Designing a minibinder for a Cerasibacillus DUF2624 protein

The target is a DUF2624 domain-containing protein from Cerasibacillus.

Target sequence: MSEFLMELIKRRIKLITTEEILSYSKQYGFSISRPEAVAIMNYLKTTPIEALQSKKSLISNLEKLTTVATAKKAEKLLNQLIKTYGLDYLFKD

Starting binder: MEDEKRKERELLLIRAFLRVMKKLFGDEYDRIKKEFEEKKRNGEISSDDEEEESFGRYLIEELEKKNPEKFKKNSFLILFILFILFLFYN

Predicted structure:
Amino acid sequence: MSEFLMELIKRRIKLITTEEILSYSKQYGFSISRPEAVAIMNYLKTTPIEALQSKKSLISNLEKLTTVATAKKAEKLLNQLIKTYGLDYLFKD
Amino acid sequence: MEDEKRKERELLLIRAFLRVMKKLFGDEYDRIKKEFEEKKRNGEISSDDEEEESFGRYLIEELEKKNPEKFKKNSFLILFILFILFLFYN
């Protein structure tokens, strides 16, 4: 992983707040509670960055911290963002 | 050989990130890129290896300085894109 991109991810995670998670969840159509947002924030800040490299792990943990429905919506959003920003070519089988 | 493949993947990821940043910031991205190239030409910025990574660092610093509100507004989306790229790396 590029040192530059890794640094950006670490810096953004360091600055993330519960209020930002709540705000963006509302923007993207999620209904998460404040305790759920706190749990998500803590997960991001306490998980080794290497463990955050797995889509399956990220979705599975989101399901545990929130609900199956929320995790399913998040996976759909992730796929939609890949398509919207033309990143499909990075994930060829 | 393995180092070359890793460098190619890292370069691909940096280019993808820059493409997204261009889409998000438009004319401001282009203006900053022009400034970066001019400073490189004048010797104010080193033109060593990994030119795209050097531009990426310059771009982020200038966006935060010149348009902090727009940078902050797009901050979460930028994080999502970085996670997508992160997943590709594996």

All structures and effects on binding here come from computer prediction, so they are plausible estimates rather than measurements.

1. In simulations, the F83V and L87M mutant is predicted to bind about as favorably as the reference, meaning the best design so far, which here is the starting binder. Both edits sit in the binder's helix 4. The small valine only grazes target L52, where phenylalanine rested against it. Methionine keeps target Q53 and K55 and trades S54 for L58. A small loss and a small gain may cancel, or neither may matter. The reference stays.

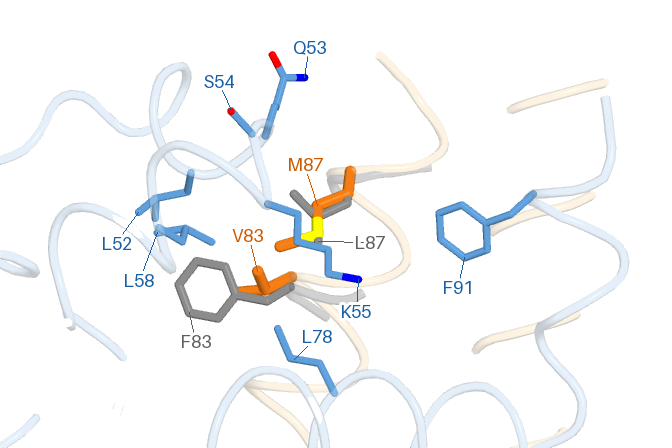
L87M and F83V beside target L52, Q53, K55 and L58, with old side chains in gray, new ones in orange and target residues in blue. Throughout, dashed lines are the polar contacts of just the one model drawn; the text goes by what most predictions agree on, which may be fewer bonds.

2. Incorporating L77E is predicted to leave affinity about the same. The helix 4 leucine lies against target L81 and Y85, while glutamate merely brushes target Q27, Y28 and Y85. Giving up a hydrophobic contact so cheaply suggests that this position contributes little. The edit is not kept.

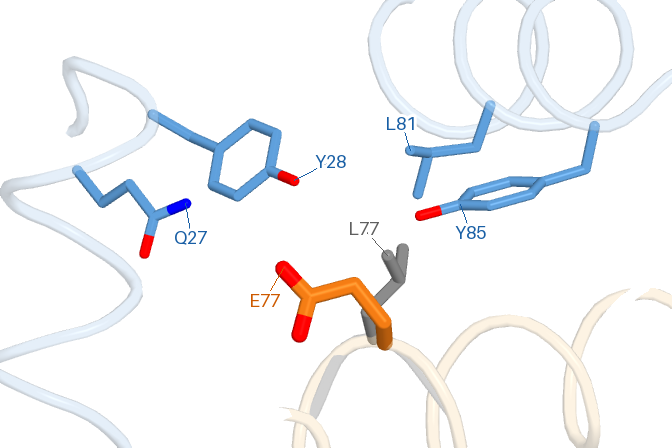
L77E with target Q27, Y28, L81 and Y85.

3. The L87D mutant is modelled as neither a stronger nor a weaker binder than the reference. Leucine lay along target Q53, S54 and K55. The shorter aspartate touches only K55, but hydrogen-bonds to its backbone. That polar contact may make up for the lost packing, so position 87 does not seem to require a hydrophobe. The reference is unchanged.

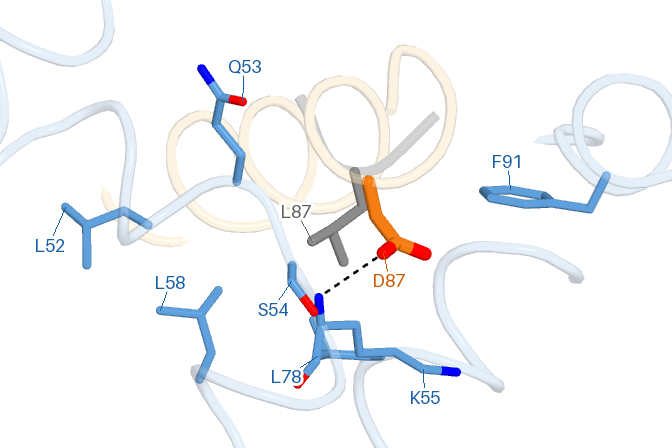
L87D with target Q53, S54 and K55.

4. The binder bearing L79N and F80L performs like the reference in the predictions. In helix 4, asparagine stays against target R12 and adds a hydrogen bond that leucine could not make. The smaller side chain at 80 holds on to target L81 but lets go of target L77. Elsewhere, hydrogen bonds to target T84 and Y24 disappear. The exchange seems to come out even, and neither edit is carried forward.

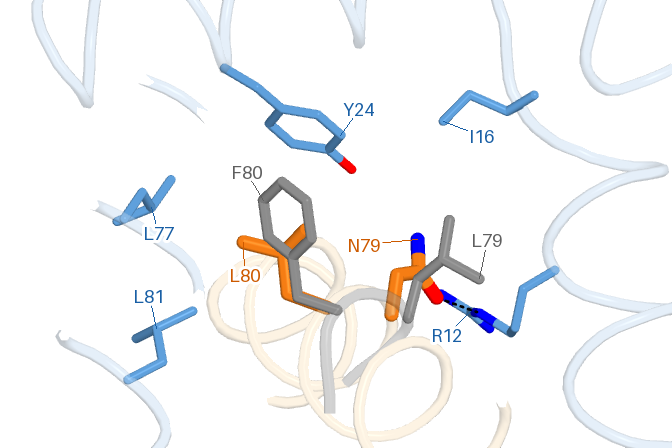
L79N and F80L with target R12, L77 and L81.

5. In simulations, the mutant combining L13Q, S75E, L87M and F88M is predicted to bind more favorably than the reference. In helix 1, leucine hardly reached target M1 and L5, whereas glutamine settles against both and hydrogen-bonds to the backbone of target S2. In helix 4, glutamate turns serine's hydrogen bond with target R12 into a salt bridge and adds a hydrogen bond to target Y24, though it sits near the like charge of target E20.

Binder M87 gives up target S54 and reaches the hydrophobic L58 and L78, while binder M88, in the terminal loop, keeps phenylalanine's contacts with target L90 and F91. Both the polar pairing and the extra packing could help, but no single edit can take the credit. All four go into the new reference.

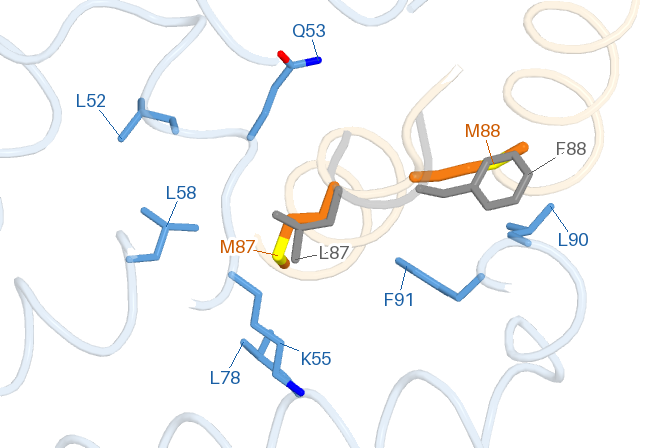
L87M and F88M with target K55, L58, L78, L90 and F91.

6. Incorporating A16Q and V20L is expected to reduce affinity sharply. Both enlarge side chains in helix 1. Alanine only skimmed target L87, Y89 and L90, while glutamine presses against target Y89 and hydrogen-bonds to it. Leucine touches target Y85, as valine did. Yet binder F80 loses target L77, binder I84 loses target L81, and binder R19 loses its bond to the target Y85 backbone. The added bulk may wedge the surfaces apart, though either edit could be responsible. Both are dropped.

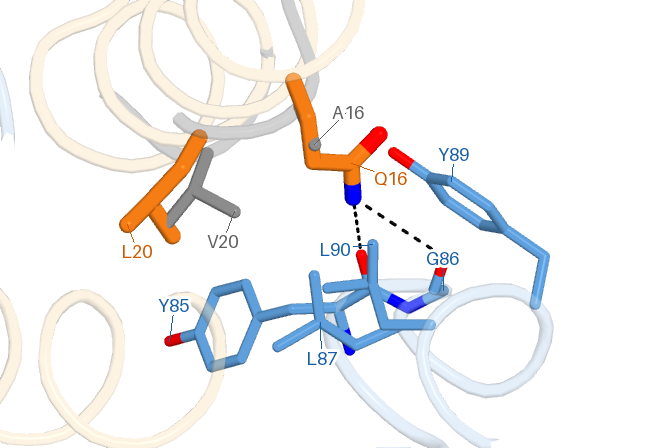
A16Q and V20L with target Y85, L87, Y89 and L90.

7. The L24V and F86M mutant is computed to be neither stronger nor weaker than the reference. Position 24, in helix 1, scarcely meets target Y85 with either side chain. In helix 4, F86 nestles among target M1, M6, I9, I49, L52 and Q53, and methionine retains all but M6. A flexible hydrophobe can apparently stand in for the ring. The reference stays.

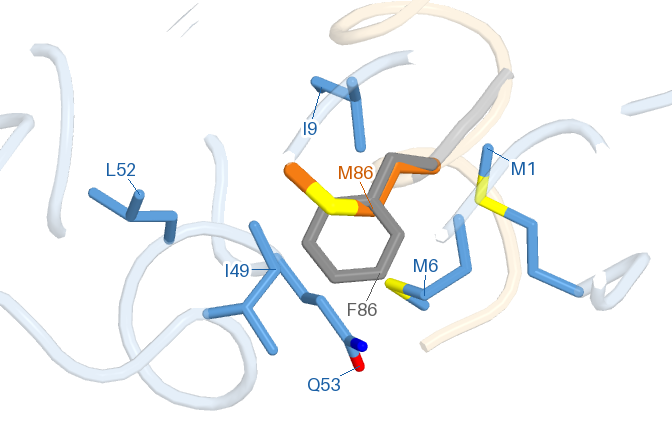
F86M among target M1, M6, I9, I49, L52 and Q53.

8. The binder bearing F86L is predicted to perform like the reference. Leucine is shorter than phenylalanine and no longer reaches target M6 or I9, but it still meets target M1, I49, L52 and Q53. Covering that part of the pocket appears to be enough. Phenylalanine remains in place.

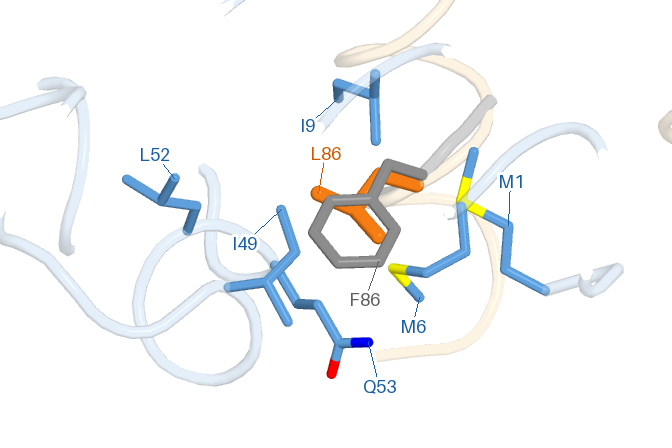
F86L among target M1, M6, I9, I49, L52 and Q53.

9. In simulations, the mutant with F17Y, E64Q, L77Q and M88K is expected to bind about as favorably as the reference. In helix 1, tyrosine covers target F4, L5 and L8 just as phenylalanine did. Position 64, in helix 3, gives up a faint contact with target R12. Glutamine at 77 keeps target L81 and Y85 and adds a hydrogen bond to the latter. Lysine at 88 leaves target L90 and F91 for a backbone-to-backbone hydrogen bond with target Q53. The new bonds may offset the lost packing, and none of the edits is kept.

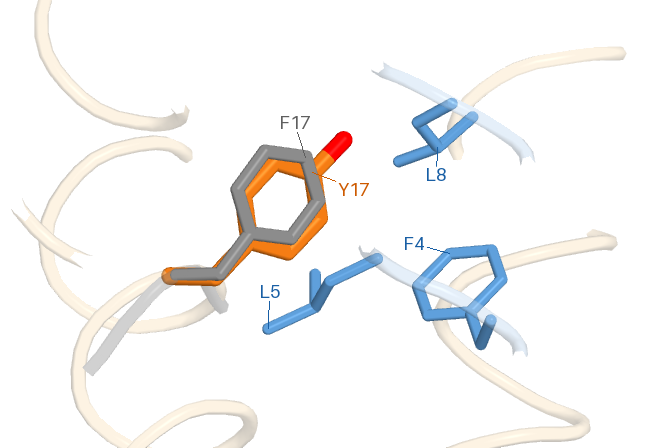
F17Y with target F4, L5 and L8.

10. Incorporating Q13I and R57M is predicted to reduce affinity. Isoleucine keeps target L5 but loses target M1 and the hydrogen bond to the target S2 backbone. In helix 3, methionine stays on target F4 and gains L8, but cannot form arginine's salt bridge with target E7. A new bridge from binder E61 to target R11 does not rescue the mutant. Replacing paired polar groups with hydrophobes is a plausible cause, though the two edits cannot be separated. The reference holds.

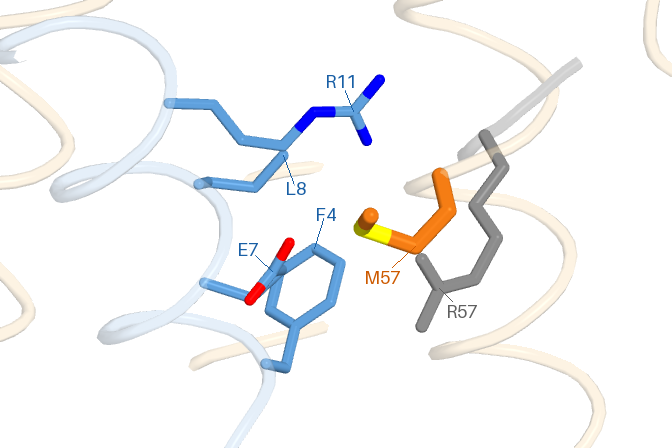
R57M with target F4, E7, L8 and R11.

11. The I84F and F86I mutant is modelled as a weaker binder than the reference. At 84, in helix 4, phenylalanine keeps target L78, I82 and F91 but loses L81. At 86, isoleucine keeps target M1, I9 and Q53 but loses M6, I49 and L52. The tolerated methionine and leucine both held I49 and L52, so isoleucine, which branches close to the backbone, may fit this pocket poorly. The larger residue at 84 could equally be at fault. Both edits are discarded.

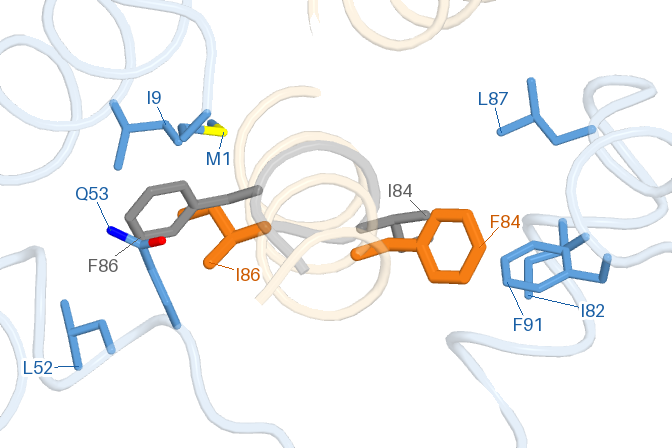
F86I and I84F with target M1, I9, L52, Q53, I82 and F91.

12. The binder bearing I60V performs like the reference in the predictions. This helix 3 position touches target L8 with either side chain, so the extra carbon of isoleucine seems dispensable. Binder M87 slips off target L58 and L78 at no clear cost. The reference is unchanged.

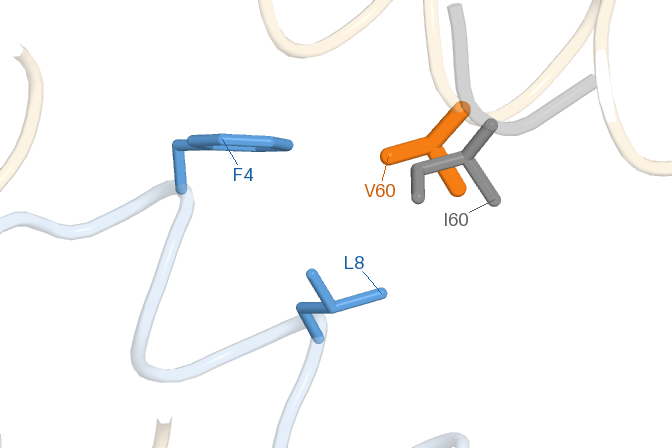
I60V with target F4 and L8.

13. In simulations, the E64L mutant is predicted to bind about as favorably as the reference. Glutamate only brushed target R12, and leucine finds no lasting partner. As with glutamine earlier, removing the charge appears to matter little at this fringe of the interface. The edit is not kept.

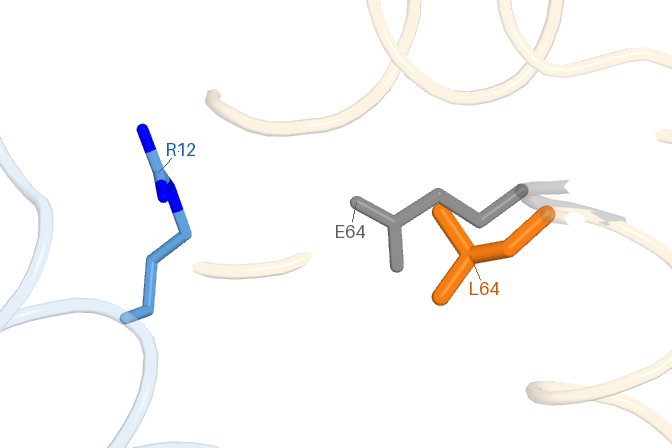
E64L near target R12.

14. Incorporating E53D and F80Y is expected to boost affinity. In helix 3, aspartate does what glutamate did, hydrogen-bonding to target S2 and touching target F4. Tyrosine at 80 keeps the ring on target L77 and L81, adds L78, and hydrogen-bonds to the backbone of target A74. A hydroxyl can suit a hydrophobic patch when a backbone partner lies within reach. The contacts change more at 80, but neither edit is tested alone. Binder Q13 loses its bond to target S2, so that bond is probably not essential. Both edits enter the reference.

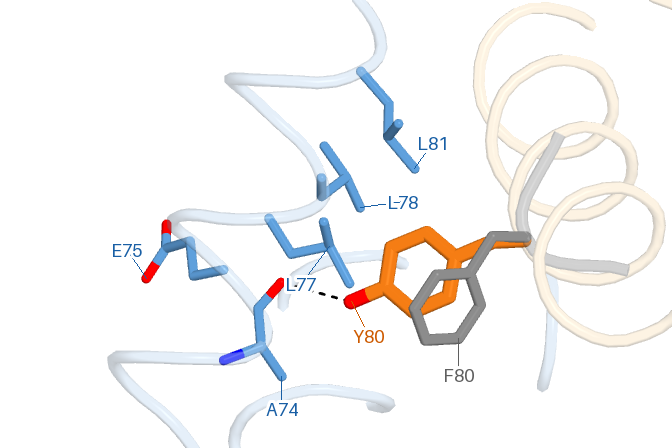
F80Y with target A74, L77, L78 and L81.

15. The R19S mutant is computed to be neither stronger nor weaker than the reference. From helix 1, arginine hydrogen-bonds to target Y89 and to the backbone of target Y85 and G86, while serine makes no lasting contact. Those bonds may be worth little when water can replace them, or a new salt bridge from binder E64 to target R11 may compensate. Arginine stays.

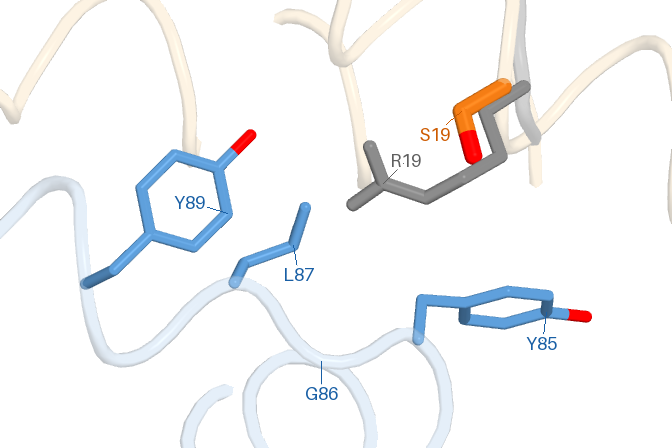
R19S with target Y85, G86 and Y89.

16. The binder bearing Y89P is predicted to outperform the reference. In the terminal loop, tyrosine lay against target M1 and hydrogen-bonded to its backbone. Proline gives that up and rests on target F91 instead. Binder K72 also gains a salt bridge with target E20, while binder M88 loses target F91 and binder N90 comes away from target Q53. The contacts alone do not clearly explain the gain, but proline restricts the backbone and may hold the tail in a favorable shape. Y89P is carried forward.

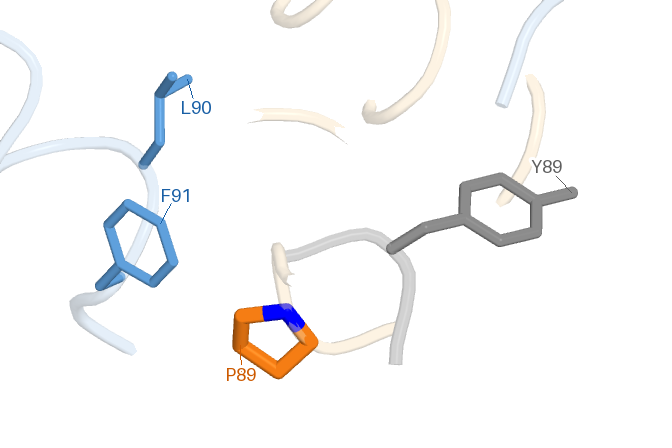
Y89P with target L90 and F91, the old binder overlaid on the new pose.

17. In simulations, the E75D and F86Y mutant is expected to bind about as favorably as the reference. Aspartate preserves the salt bridge with target R12 and remains near target E20, but loses the hydrogen bond to target Y24. Tyrosine keeps all of phenylalanine's pocket contacts and adds a hydrogen bond to the target I49 backbone. The main interactions survive, which probably explains the tie. Neither edit is adopted.

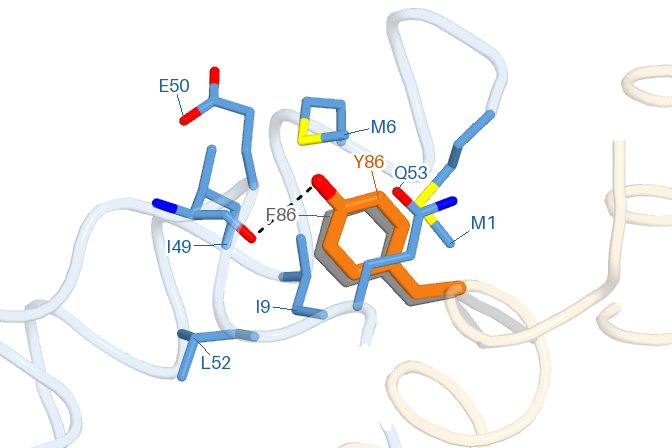
F86Y among target M1, M6, I9, I49, L52 and Q53.

18. Incorporating R57S and P89V is predicted to reduce affinity. Serine still touches target F4 but loses the salt bridge with target E7. Valine has no stable contact where proline met target F91, and it leaves the backbone freer. Both mutants that remove binder R57 fare worse in the predictions, hinting that the bridge matters, but this one also removes a proline that helped on its own. The reference stays.

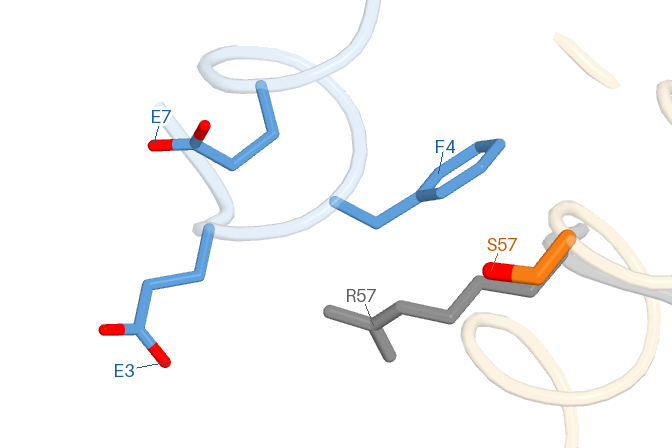
R57S with target E3, F4 and E7.

19. The mutant with E10A, L77E, Y80L and M87W is modelled as neither stronger nor weaker than the reference. In helix 1, alanine keeps target S2 but loses M1. Glutamate at 77 retains target L81 and Y85 and hydrogen-bonds to target Y28 and Y85. Leucine at 80 preserves tyrosine's packing without its bond to target A74. Tryptophan keeps methionine's contacts, spreads onto target Q53 and S54, and hydrogen-bonds to the target L52 backbone. Either these gains cover the losses or the A74 bond matters less than it seemed. None of the edits is kept.

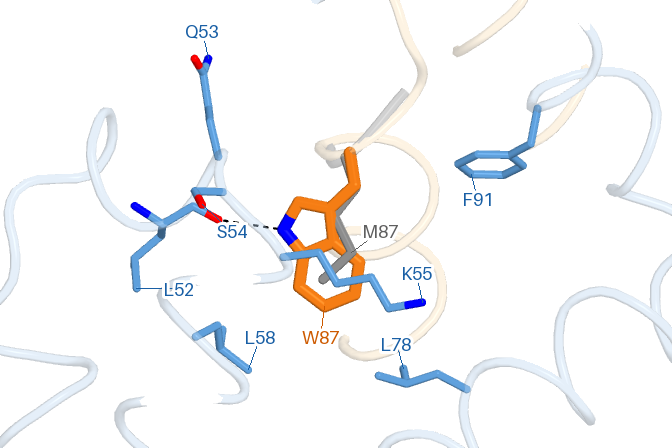
M87W with target L52, Q53, S54, K55, L58 and L78.

The best design overall is mutant 16, which carries L13Q, E53D, S75E, F80Y, L87M, F88M and Y89P. It is predicted to bind far more favorably than the starting binder, and its interface is modelled with confidence.

Final binder: MEDEKRKERELLQIRAFLRVMKKLFGDEYDRIKKEFEEKKRNGEISSDDEEEDSFGRYLIEELEKKNPEKFKKNEFLILYILFILFMMPN

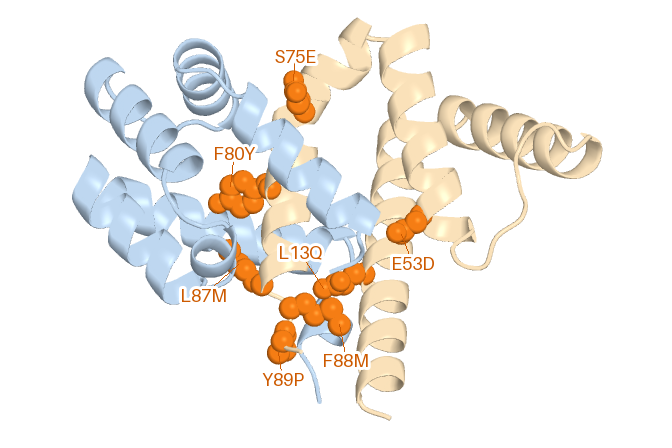
The whole final complex, with the target in pale blue, the binder in pale orange and side chains that differ from the start as orange spheres.

For this target, the predictions favor a largely hydrophobic helix 4 at the center of the interface. Binder position 86 suits a side chain that reaches target I49 and L52, such as phenylalanine, tyrosine, methionine or leucine. Binder Y80 and I84 cover the patch around target L78, with leucine tolerated at 80 alongside other edits. Binder F17, I60 and L82 gather around target L8, and the tail does best with proline at 89, against target F91.

Around that core, the favored designs have arginine at binder position 57 for target E7, an acid at 75 for target R12, an acid at 53 for target S2, and glutamine at 13 beside target M1. Most of these preferences are inferred from combined edits. Binder positions 19, 64, 77 and 87 are forgiving. The predictions argue against pairing I84F with F86I, against combinations that remove binder R57, and above all against enlarging binder positions 16 and 20 together.